Mutations in a nanobody designed against the molybdopterin synthase sulfur carrier subunit

The target is the molybdopterin synthase sulfur carrier subunit from Alphaproteobacteria.

Target sequence: MTNVGHNSGDAAASQRHVVTVSLPTALVRLFPGSPNQVQIEARDVAEVVDGLEERWPGMRDRLTDSRPSIRKHLNIFVGADKAQLDTPVSAGTKVTILTAMSGG

Starting nanobody, numbered sequentially along the chain: QVQLVEYGGGSVQAGGYLRLSCVASGSTIIPEVMGWYRQAPGKERELVASIDSDGSPFYADSVKGRFTISRDNAKNTVYLQMNSLKPEDTAVYYCAALISWATAPLYWGQGTQVTVSS

This is the structural model for those sequences.
């Protein structure tokens, strides 16, 4: 986004990256107009969820609970690694949202 | 095989209320998500409210504080209490059910008309 950055070293995910997010079929069907894959600008998984919510209101409630945490029937992966909401994302990494029964 | 039937639509003046219900039949399992969508003339269908099997609701911003979704899993029924109705709430309201997260078939009702006159 910006051509001039301040590198304060406060957080590992200080920059936002465009990542490809793969959505499970059930979620796509519940939210008309949503695609199986979408690009979201984010620093971490929580911001991926925020971006999805902005485009398709209600997705946050289907992906996270009120603590907040990722709902138990879902797994979110950043690349090959199972993630939490605070897991950072990086450019070129795919964020995959799966149901837990699919062995995510 | 799963059939959804909506009840409770009709005409009401602005400020009034209606209660919609939707009965799911033909399913031996409790749907994972049930929800209400609406479609006004010339507009695309939009999600109004949804509720999962443990009762966690979602509401569109346009209806928060006015509409309440609830479900009775023993009756495979979802309800939408619609208070403080406005003319912009006029639409065909559709019930939908997601039976399973894994296979993700989404079943739809035939719709019920809600008309709010000023």
């Amino acid at each position: 986004m910006t051509n001039v950055g301040h590198n304060s070293g406060d957080a590992a995910a200080s920059q936002r990256h465009v990542v490809t997010v793969s959505l499970p079929t059930a979620l796509v069907r519940l939210f008309p107009g949503s695609p199986n894959q979408v690009q979201i600008e984010a620093r971490d998984v929580a911001e991926v969820v925020d971006g999805l919510e902005e485009r398709w209101p209600g997705m946050r409630d289907r992906l996270t609970d009120s603590r907040p945490s990722i709902r138990k029937h879902l797994n979110i992966f950043v690349g090959a690694d199972k993630a939490q909401l605070d897991t950072p994302v990086s450019a070129g990494t795919k964020v995959t949202i799966l149901t837990a029964m699919s062995g995510g | 095989q799963v059939q959804l039937v909506e009840y409770g639509g009709g005409s009401v003046q602005a400020g009034g209320y209606l209660r919609l219900s939707c009965v799911a039949s033909g399913s031996t399992i409790i749907p994972e998500v049930m929800g209400w969508y609406r479609q006004a003339p010339g507009k695309e269908r939009e999600l109004v409210a949804s509720i999962d099997s443990d009762g966690s609701p979602f509401y569109a911003d346009s209806v928060k504080g006015r509409f309440t979704i609830s479900r009775d899993n023993a009756k495979n029924t979802v309800y939408l209490q619609m208070n403080s109705l406005k003319p912009e709430d006029t639409a065909v309201y559709y019930c939908a059910a997601l039976i399973s997260w894994a296979t993700a078939p989404l079943y739809w009702g035939q719709g019920t008309q809600v008309t709010v006159s000023s």

All structures and changes in binding described here are computed predictions, not laboratory measurements.

The first mutant changes serine 50 to asparagine and serine 56 to glutamate in the nanobody's CDR2 loop, and leucine 98 to glycine and leucine 106 to tyrosine in CDR3. The predicted effect on binding is strongly unfavorable. In the starting design, Ser50 grazes target Arg62, and Ser56 hydrogen-bonds to target Arg71 and, through its backbone, to Arg62. Leu98 rests against the target's helical Ala26 and Leu30, and Leu106 against target Arg29. The mutant has no reliable placement on the target, so its contacts are unknown. Glycine removes a whole hydrophobic side chain, a plausible cost, but the four effects cannot be separated. The starting design is retained.

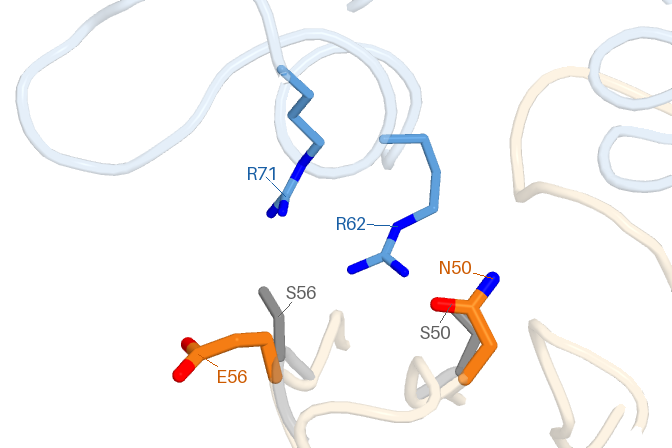
Serine 56 to glutamate and serine 50 to asparagine, laid onto the earlier pose near target Arg62 and Arg71, with old side chains in gray, new ones in orange and target residues in blue. Here and below, any dashes link polar atoms that lie close in one sampled model; the description keeps to bonds found in a majority of the models.

The model suggests that mutating serine 56 to aspartate alone leaves affinity higher than before. The backbone hydrogen bond to target Arg62 remains, and the hydrogen bond to target Arg71 becomes a salt bridge. Nanobody Asp52 already pairs with both arginines, and a second carboxylate probably suits this positively charged patch. Although nanobody Phe58 loses contact with target Asp61, the mutant becomes the best design so far.

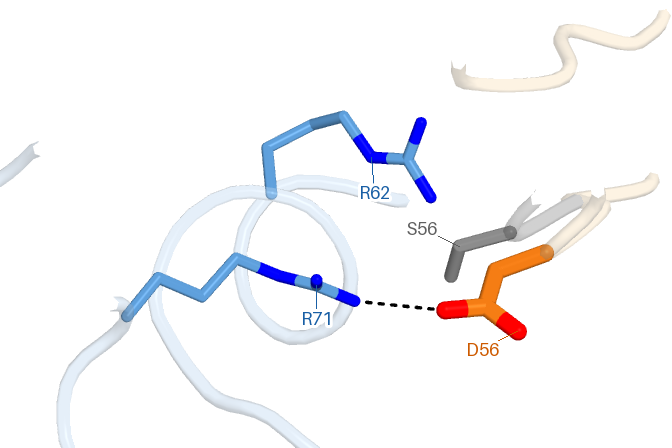
Serine 56 to aspartate, with target Arg62 and Arg71.

A mutant combining isoleucine 51 to leucine, leucine 98 to phenylalanine, proline 105 to serine and leucine 106 to tryptophan is predicted to bind far worse than the best design so far. Before mutation, Ile51 and Pro105 only brush target Arg62 and Arg29, respectively, while Leu98 lies against target Ala26 and Leu30, and Leu106 against Arg29 and Leu30. No dependable complex emerges afterward. Two bulky rings may crowd the target helix, though neither is tested alone. None of these mutations is kept.

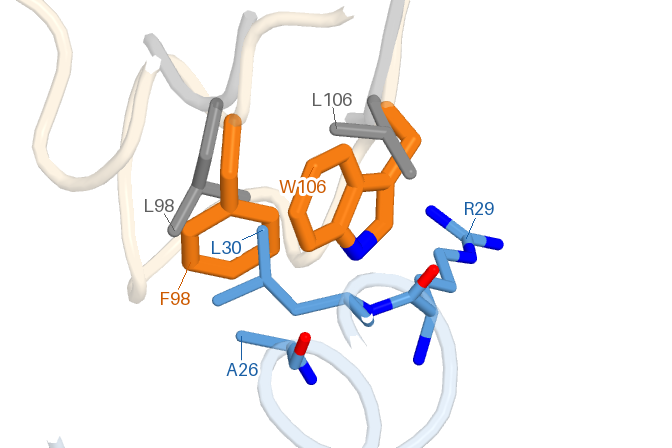
Leucine 106 to tryptophan and leucine 98 to phenylalanine, laid onto the earlier pose near target Ala26, Arg29 and Leu30.

Changing nanobody proline 57 to lysine, phenylalanine 58 to leucine, proline 105 to phenylalanine and leucine 106 to aspartate appears to impair predicted binding severely. The two prolines make only marginal contact, with target Asp61 and Arg29. Phe58, however, covers the target's loop residues Pro57 and Gly58, and Leu106 meets target Arg29 and Leu30. The model cannot place the mutant with confidence. Losing a flat ring at one site and putting a charge beside a leucine at the other could both contribute. The best design so far is unchanged.

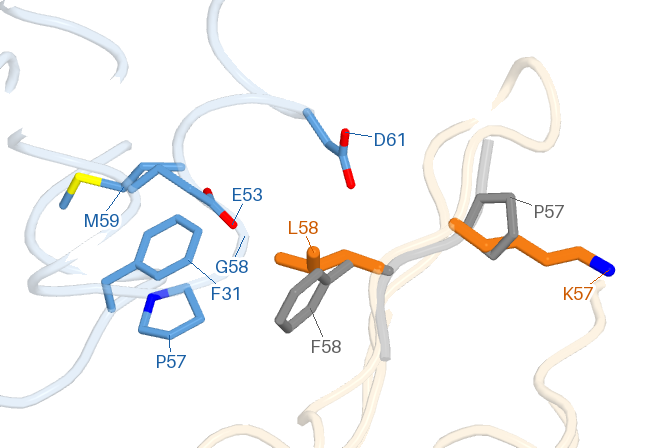
Phenylalanine 58 to leucine and proline 57 to lysine, laid onto the earlier pose near target Phe31, Pro57, Gly58 and Asp61.

The next mutant changes methionine 34 to phenylalanine in CDR1, proline 57 to alanine and phenylalanine 58 to tryptophan in CDR2, and alanine 102 to tyrosine in CDR3. Its computed effect on binding is favorable. Trp58 keeps the contacts with target Pro57 and Gly58 and also reaches Asp61, as might be expected of a broader ring. Tyr102 lies against target Met101, whereas alanine only skimmed Thr99. Residue 34 makes no consistent target contact in either form, Ala57 gives up the proline's faint touch on Asp61, and nanobody Asp56 loses its backbone bond to Arg62. The gain cannot be assigned to one mutation, and all four pass into the new best design so far.

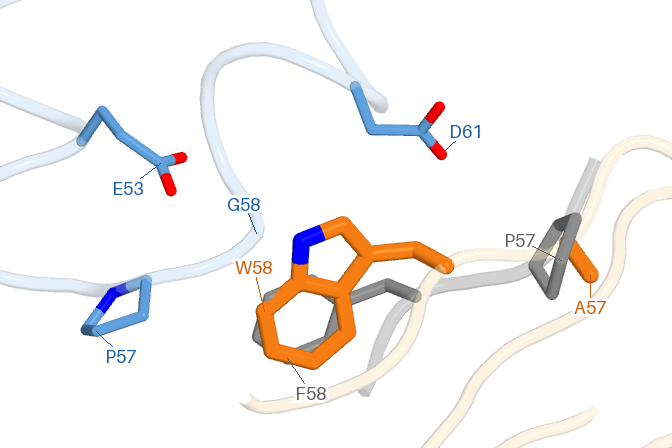
Phenylalanine 58 to tryptophan and proline 57 to alanine, with target Glu53, Pro57, Gly58 and Asp61.

The model suggests that aspartate 52 to phenylalanine, aspartate 56 to serine, leucine 98 to lysine and tyrosine 102 to leucine together leave affinity far lower than before. The mutant removes both carboxylates that pair with the target's arginines, puts a positive charge where Leu98 meets target Ala26 and Leu30, and replaces the ring beside target Met101. Lost salt bridges and a charge on a nonpolar patch are likely liabilities, but no trustworthy pose is available to check this. The mutant is discarded.

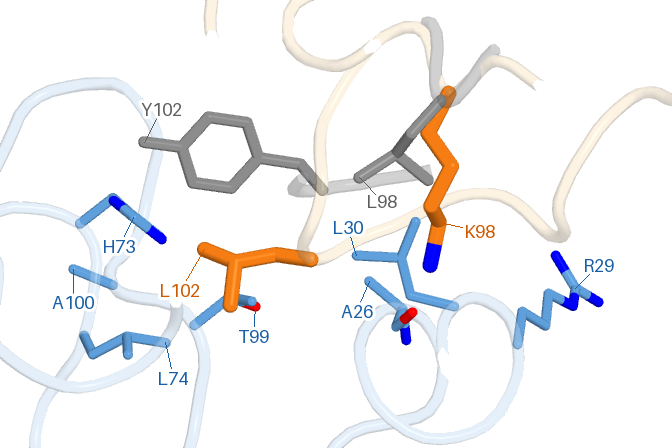
Tyrosine 102 to leucine and leucine 98 to lysine, laid onto the earlier pose near target Ala26, Leu30, Thr99 and Ala100.

With only leucine 98 changed to valine, the nanobody is expected to bind much worse. Leucine spans target Ala26 and Leu30, whereas the valine mutant has no well-defined bound position. Valine is also hydrophobic, but it is shorter and branches closer to the backbone, so this site appears to depend on reach and shape. Leu98 stays.

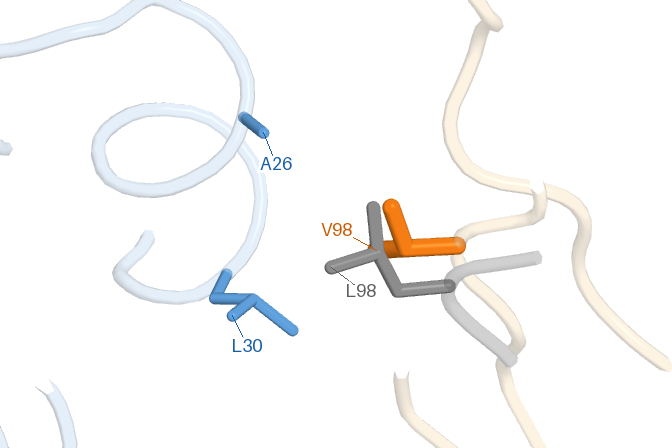
Leucine 98 to valine, with target Ala26 and Leu30.

Mutating aspartate 52 to tyrosine appears to weaken predicted binding greatly. Asp52 forms salt bridges with target Arg62 and Arg71, and its replacement yields no credible complex. A large neutral ring cannot balance the two positive charges and may not fit beside them, which would also be consistent with the earlier mutant carrying phenylalanine here. Asp52 is retained.

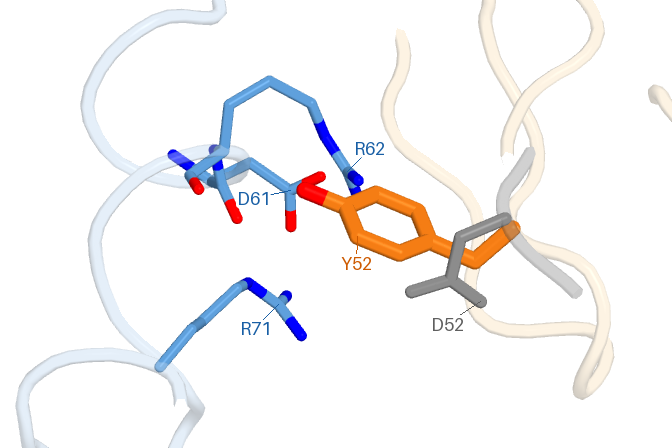
Aspartate 52 to tyrosine, laid onto the earlier pose near target Asp61, Arg62 and Arg71.

For proline 105 to glutamate, in CDR3, the predicted effect on binding is favorable. Like the proline, Glu105 makes only glancing contact with target Arg29, and no salt bridge is seen. Elsewhere in the loop, nanobody Trp101 gains a contact with target Arg62. Removing proline's backbone constraint may let the loop settle differently, and a negative charge near Arg29 may help, but the contacts do not establish the cause. This mutant becomes the best design so far.

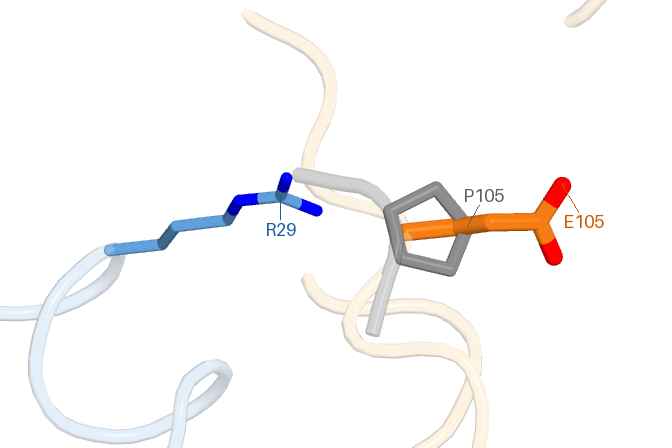
Proline 105 to glutamate, with target Arg29.

The model suggests that isoleucine 29 to glutamate, in the nanobody's CDR1, leaves affinity about where it was. Neither side chain touches the target consistently, which probably explains why so large a chemical change matters so little. The mutation is not adopted.

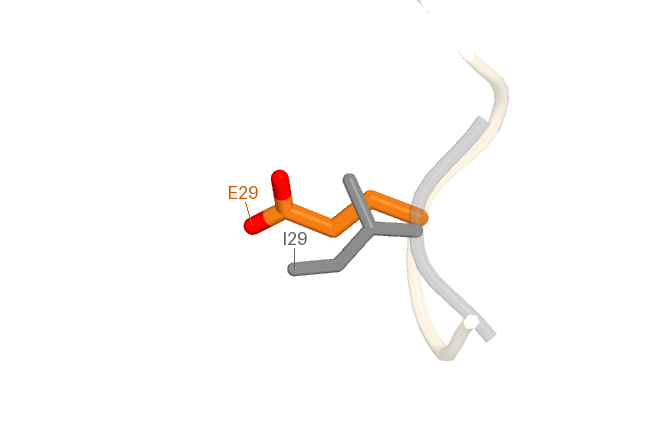
Isoleucine 29 to glutamate, with no target residue close enough to be drawn.

The tyrosine 102 to proline mutant is predicted to bind far worse. Tyr102 lies against target Met101, while the proline mutant cannot be positioned reliably. Losing that contact may not be the main cost, since earlier designs form a complex with alanine here. Proline restricts the backbone and may distort the loop next to nanobody Trp101, which touches several target residues. Tyrosine is kept.

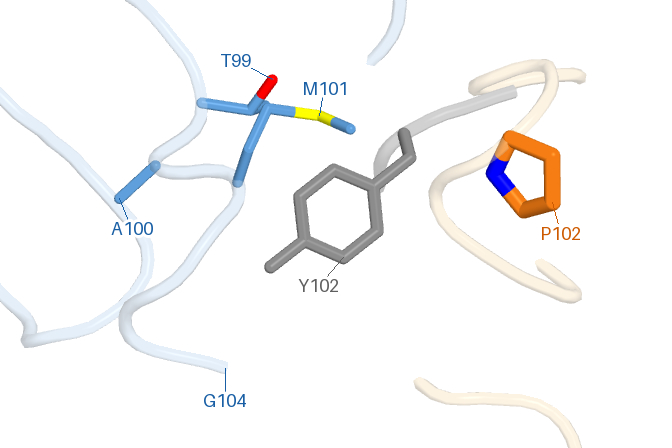
Tyrosine 102 to proline, laid onto the earlier pose near target Thr99, Ala100 and Met101.

Mutating threonine 103 to serine appears to have little effect on predicted binding. Both residues sit at the fringe of the interface, scarcely reaching target Arg29, so threonine's extra methyl group probably contributes little. The best design so far keeps Thr103.

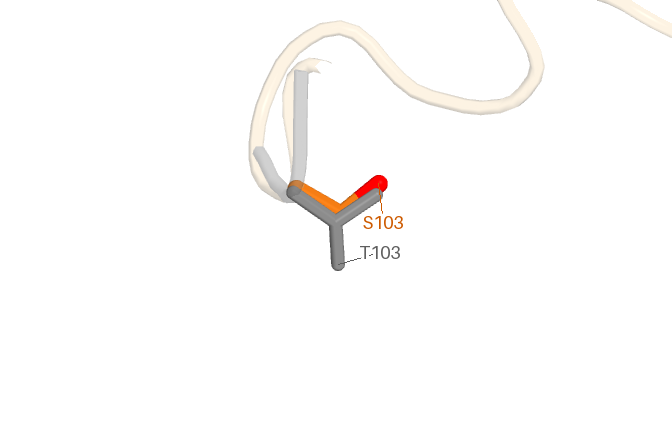
Threonine 103 to serine, with no target residue close enough to be drawn.

For tyrosine 102 back to alanine, the computed effect on binding is roughly neutral. The contact with target Met101 disappears, leaving a light touch on target Thr99. The ring therefore seems dispensable in this design, which supports a backbone explanation for the proline result. With nothing gained, Tyr102 remains.

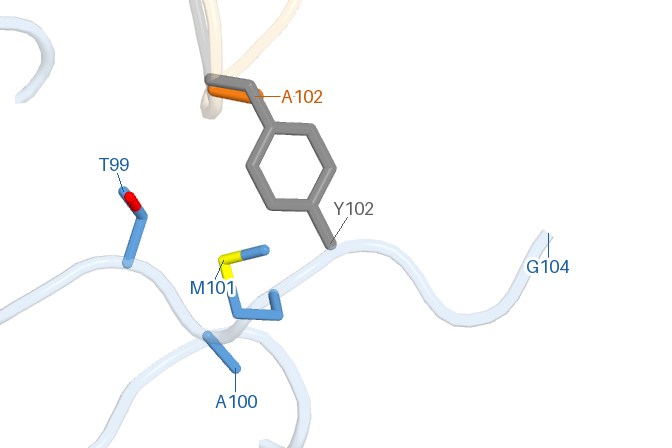
Tyrosine 102 to alanine, with target Thr99, Ala100 and Met101.

The model suggests that tryptophan 58 to tyrosine leaves affinity lower than before. Tyrosine touches the same target residues, Pro57, Gly58 and Asp61, so the identity of the contacts does not explain the loss. Tryptophan's larger surface may cover this stretch more fully. Trp58 is retained.

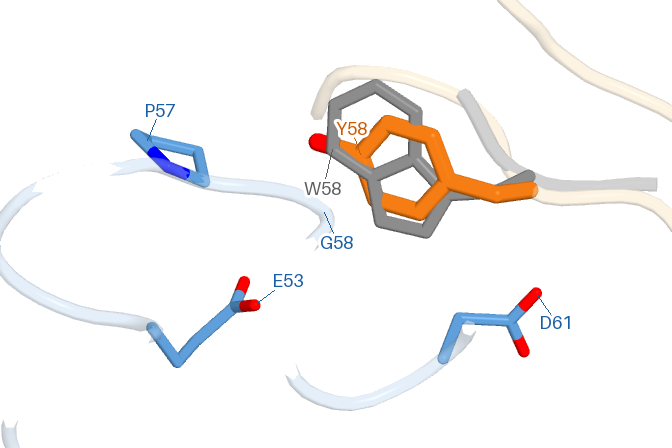
Tryptophan 58 to tyrosine, with target Glu53, Pro57, Gly58 and Asp61.

The tyrosine 102 to asparagine mutant is expected to bind about as well as the best design so far. Asparagine, though smaller and polar, still lies against target Met101, suggesting that the site has no particular need for an aromatic ring. It is not carried forward.

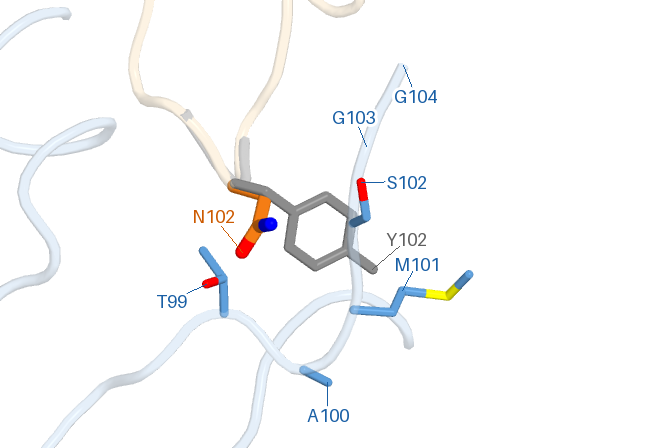
Tyrosine 102 to asparagine, with target Thr99, Ala100, Met101 and Ser102.

Changing tyrosine 102 to phenylalanine appears to make little difference to modelled binding. The ring stays against target Met101, and the missing hydroxyl has no evident cost, in keeping with the tolerance of alanine and asparagine. Tyr102 again stays.

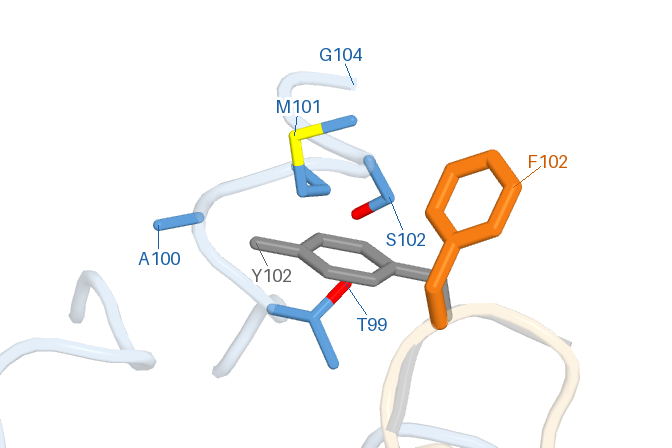
Tyrosine 102 to phenylalanine, with target Thr99, Ala100 and Met101.

For leucine 98 to valine, now in the design carrying Glu105, the predicted effect on binding is strongly unfavorable. This time a complex is obtained, in which valine touches target Leu30 but no longer reaches Ala26. Nanobody Trp101 also loses its contact with target Arg62. The full length of leucine thus seems necessary to span the helix surface, and perhaps to support the surrounding loop. The mutation is rejected.

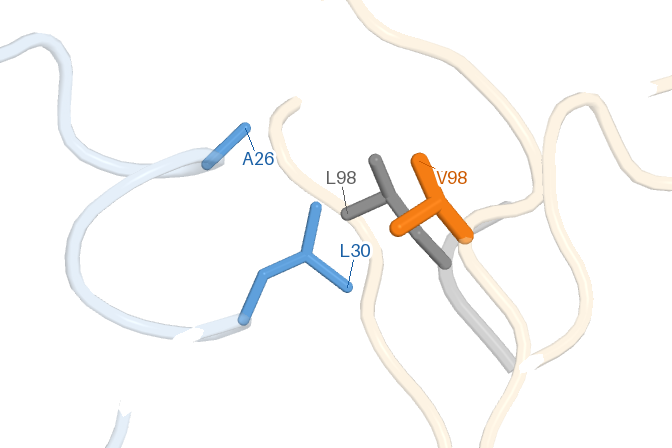
Leucine 98 to valine, with target Ala26 and Leu30.

The best design overall is the one obtained with proline 105 to glutamate. It differs from the start by Phe34, Asp56, Ala57, Trp58, Tyr102 and Glu105, has a confidently modelled interface, and is predicted to bind far better than the starting nanobody.

Final sequence: QVQLVEYGGGSVQAGGYLRLSCVASGSTIIPEVFGWYRQAPGKERELVASIDSDGDAWYADSVKGRFTISRDNAKNTVYLQMNSLKPEDTAVYYCAALISWYTAELYWGQGTQVTVSS

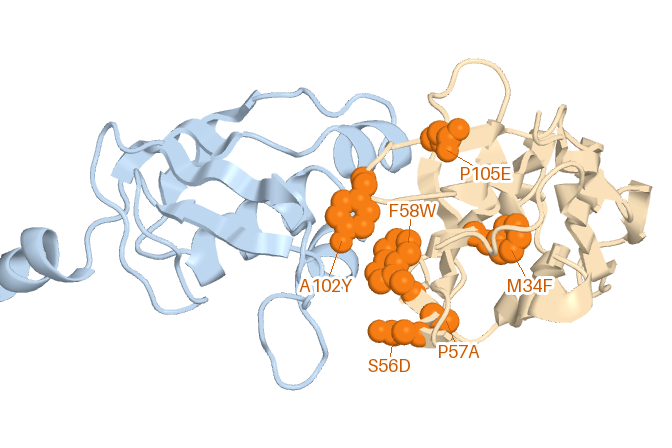
The whole final complex, with the target in pale blue, the nanobody in pale orange and side chains that differ from the start as orange spheres.

Against this target, the predictions favor acidic side chains facing its arginines and well-fitted hydrophobic ones on the neighboring surfaces. Nanobody Asp52 pairs with target Arg62 and Arg71, and Asp56 with Arg71. Leu98 spans target Ala26 and Leu30, and tryptophan is preferred to tyrosine at position 58, over target Pro57, Gly58 and Asp61. Glutamate is favored over proline at 105, although it makes little direct contact.

Other nanobody residues carry the modelled interface without having been tested individually. Trp101 touches target Ala26, Leu30, Arg62, His73 and Thr99 and hydrogen-bonds to His73. Ala104 lies against target Thr25, Ala26 and Arg29, with a backbone hydrogen bond to Arg29, which Leu106 also contacts. From the framework, Tyr37 hydrogen-bonds to the backbone of target Leu30, Leu47 meets target Phe31, and Tyr37 and Trp108 meet target Pro32.

The predictions tolerate glutamate at nanobody position 29, serine at 103, and alanine, asparagine or phenylalanine at 102. They argue against shortening Leu98, replacing Asp52 with an aromatic residue, trading Trp58 for tyrosine, or placing proline at 102.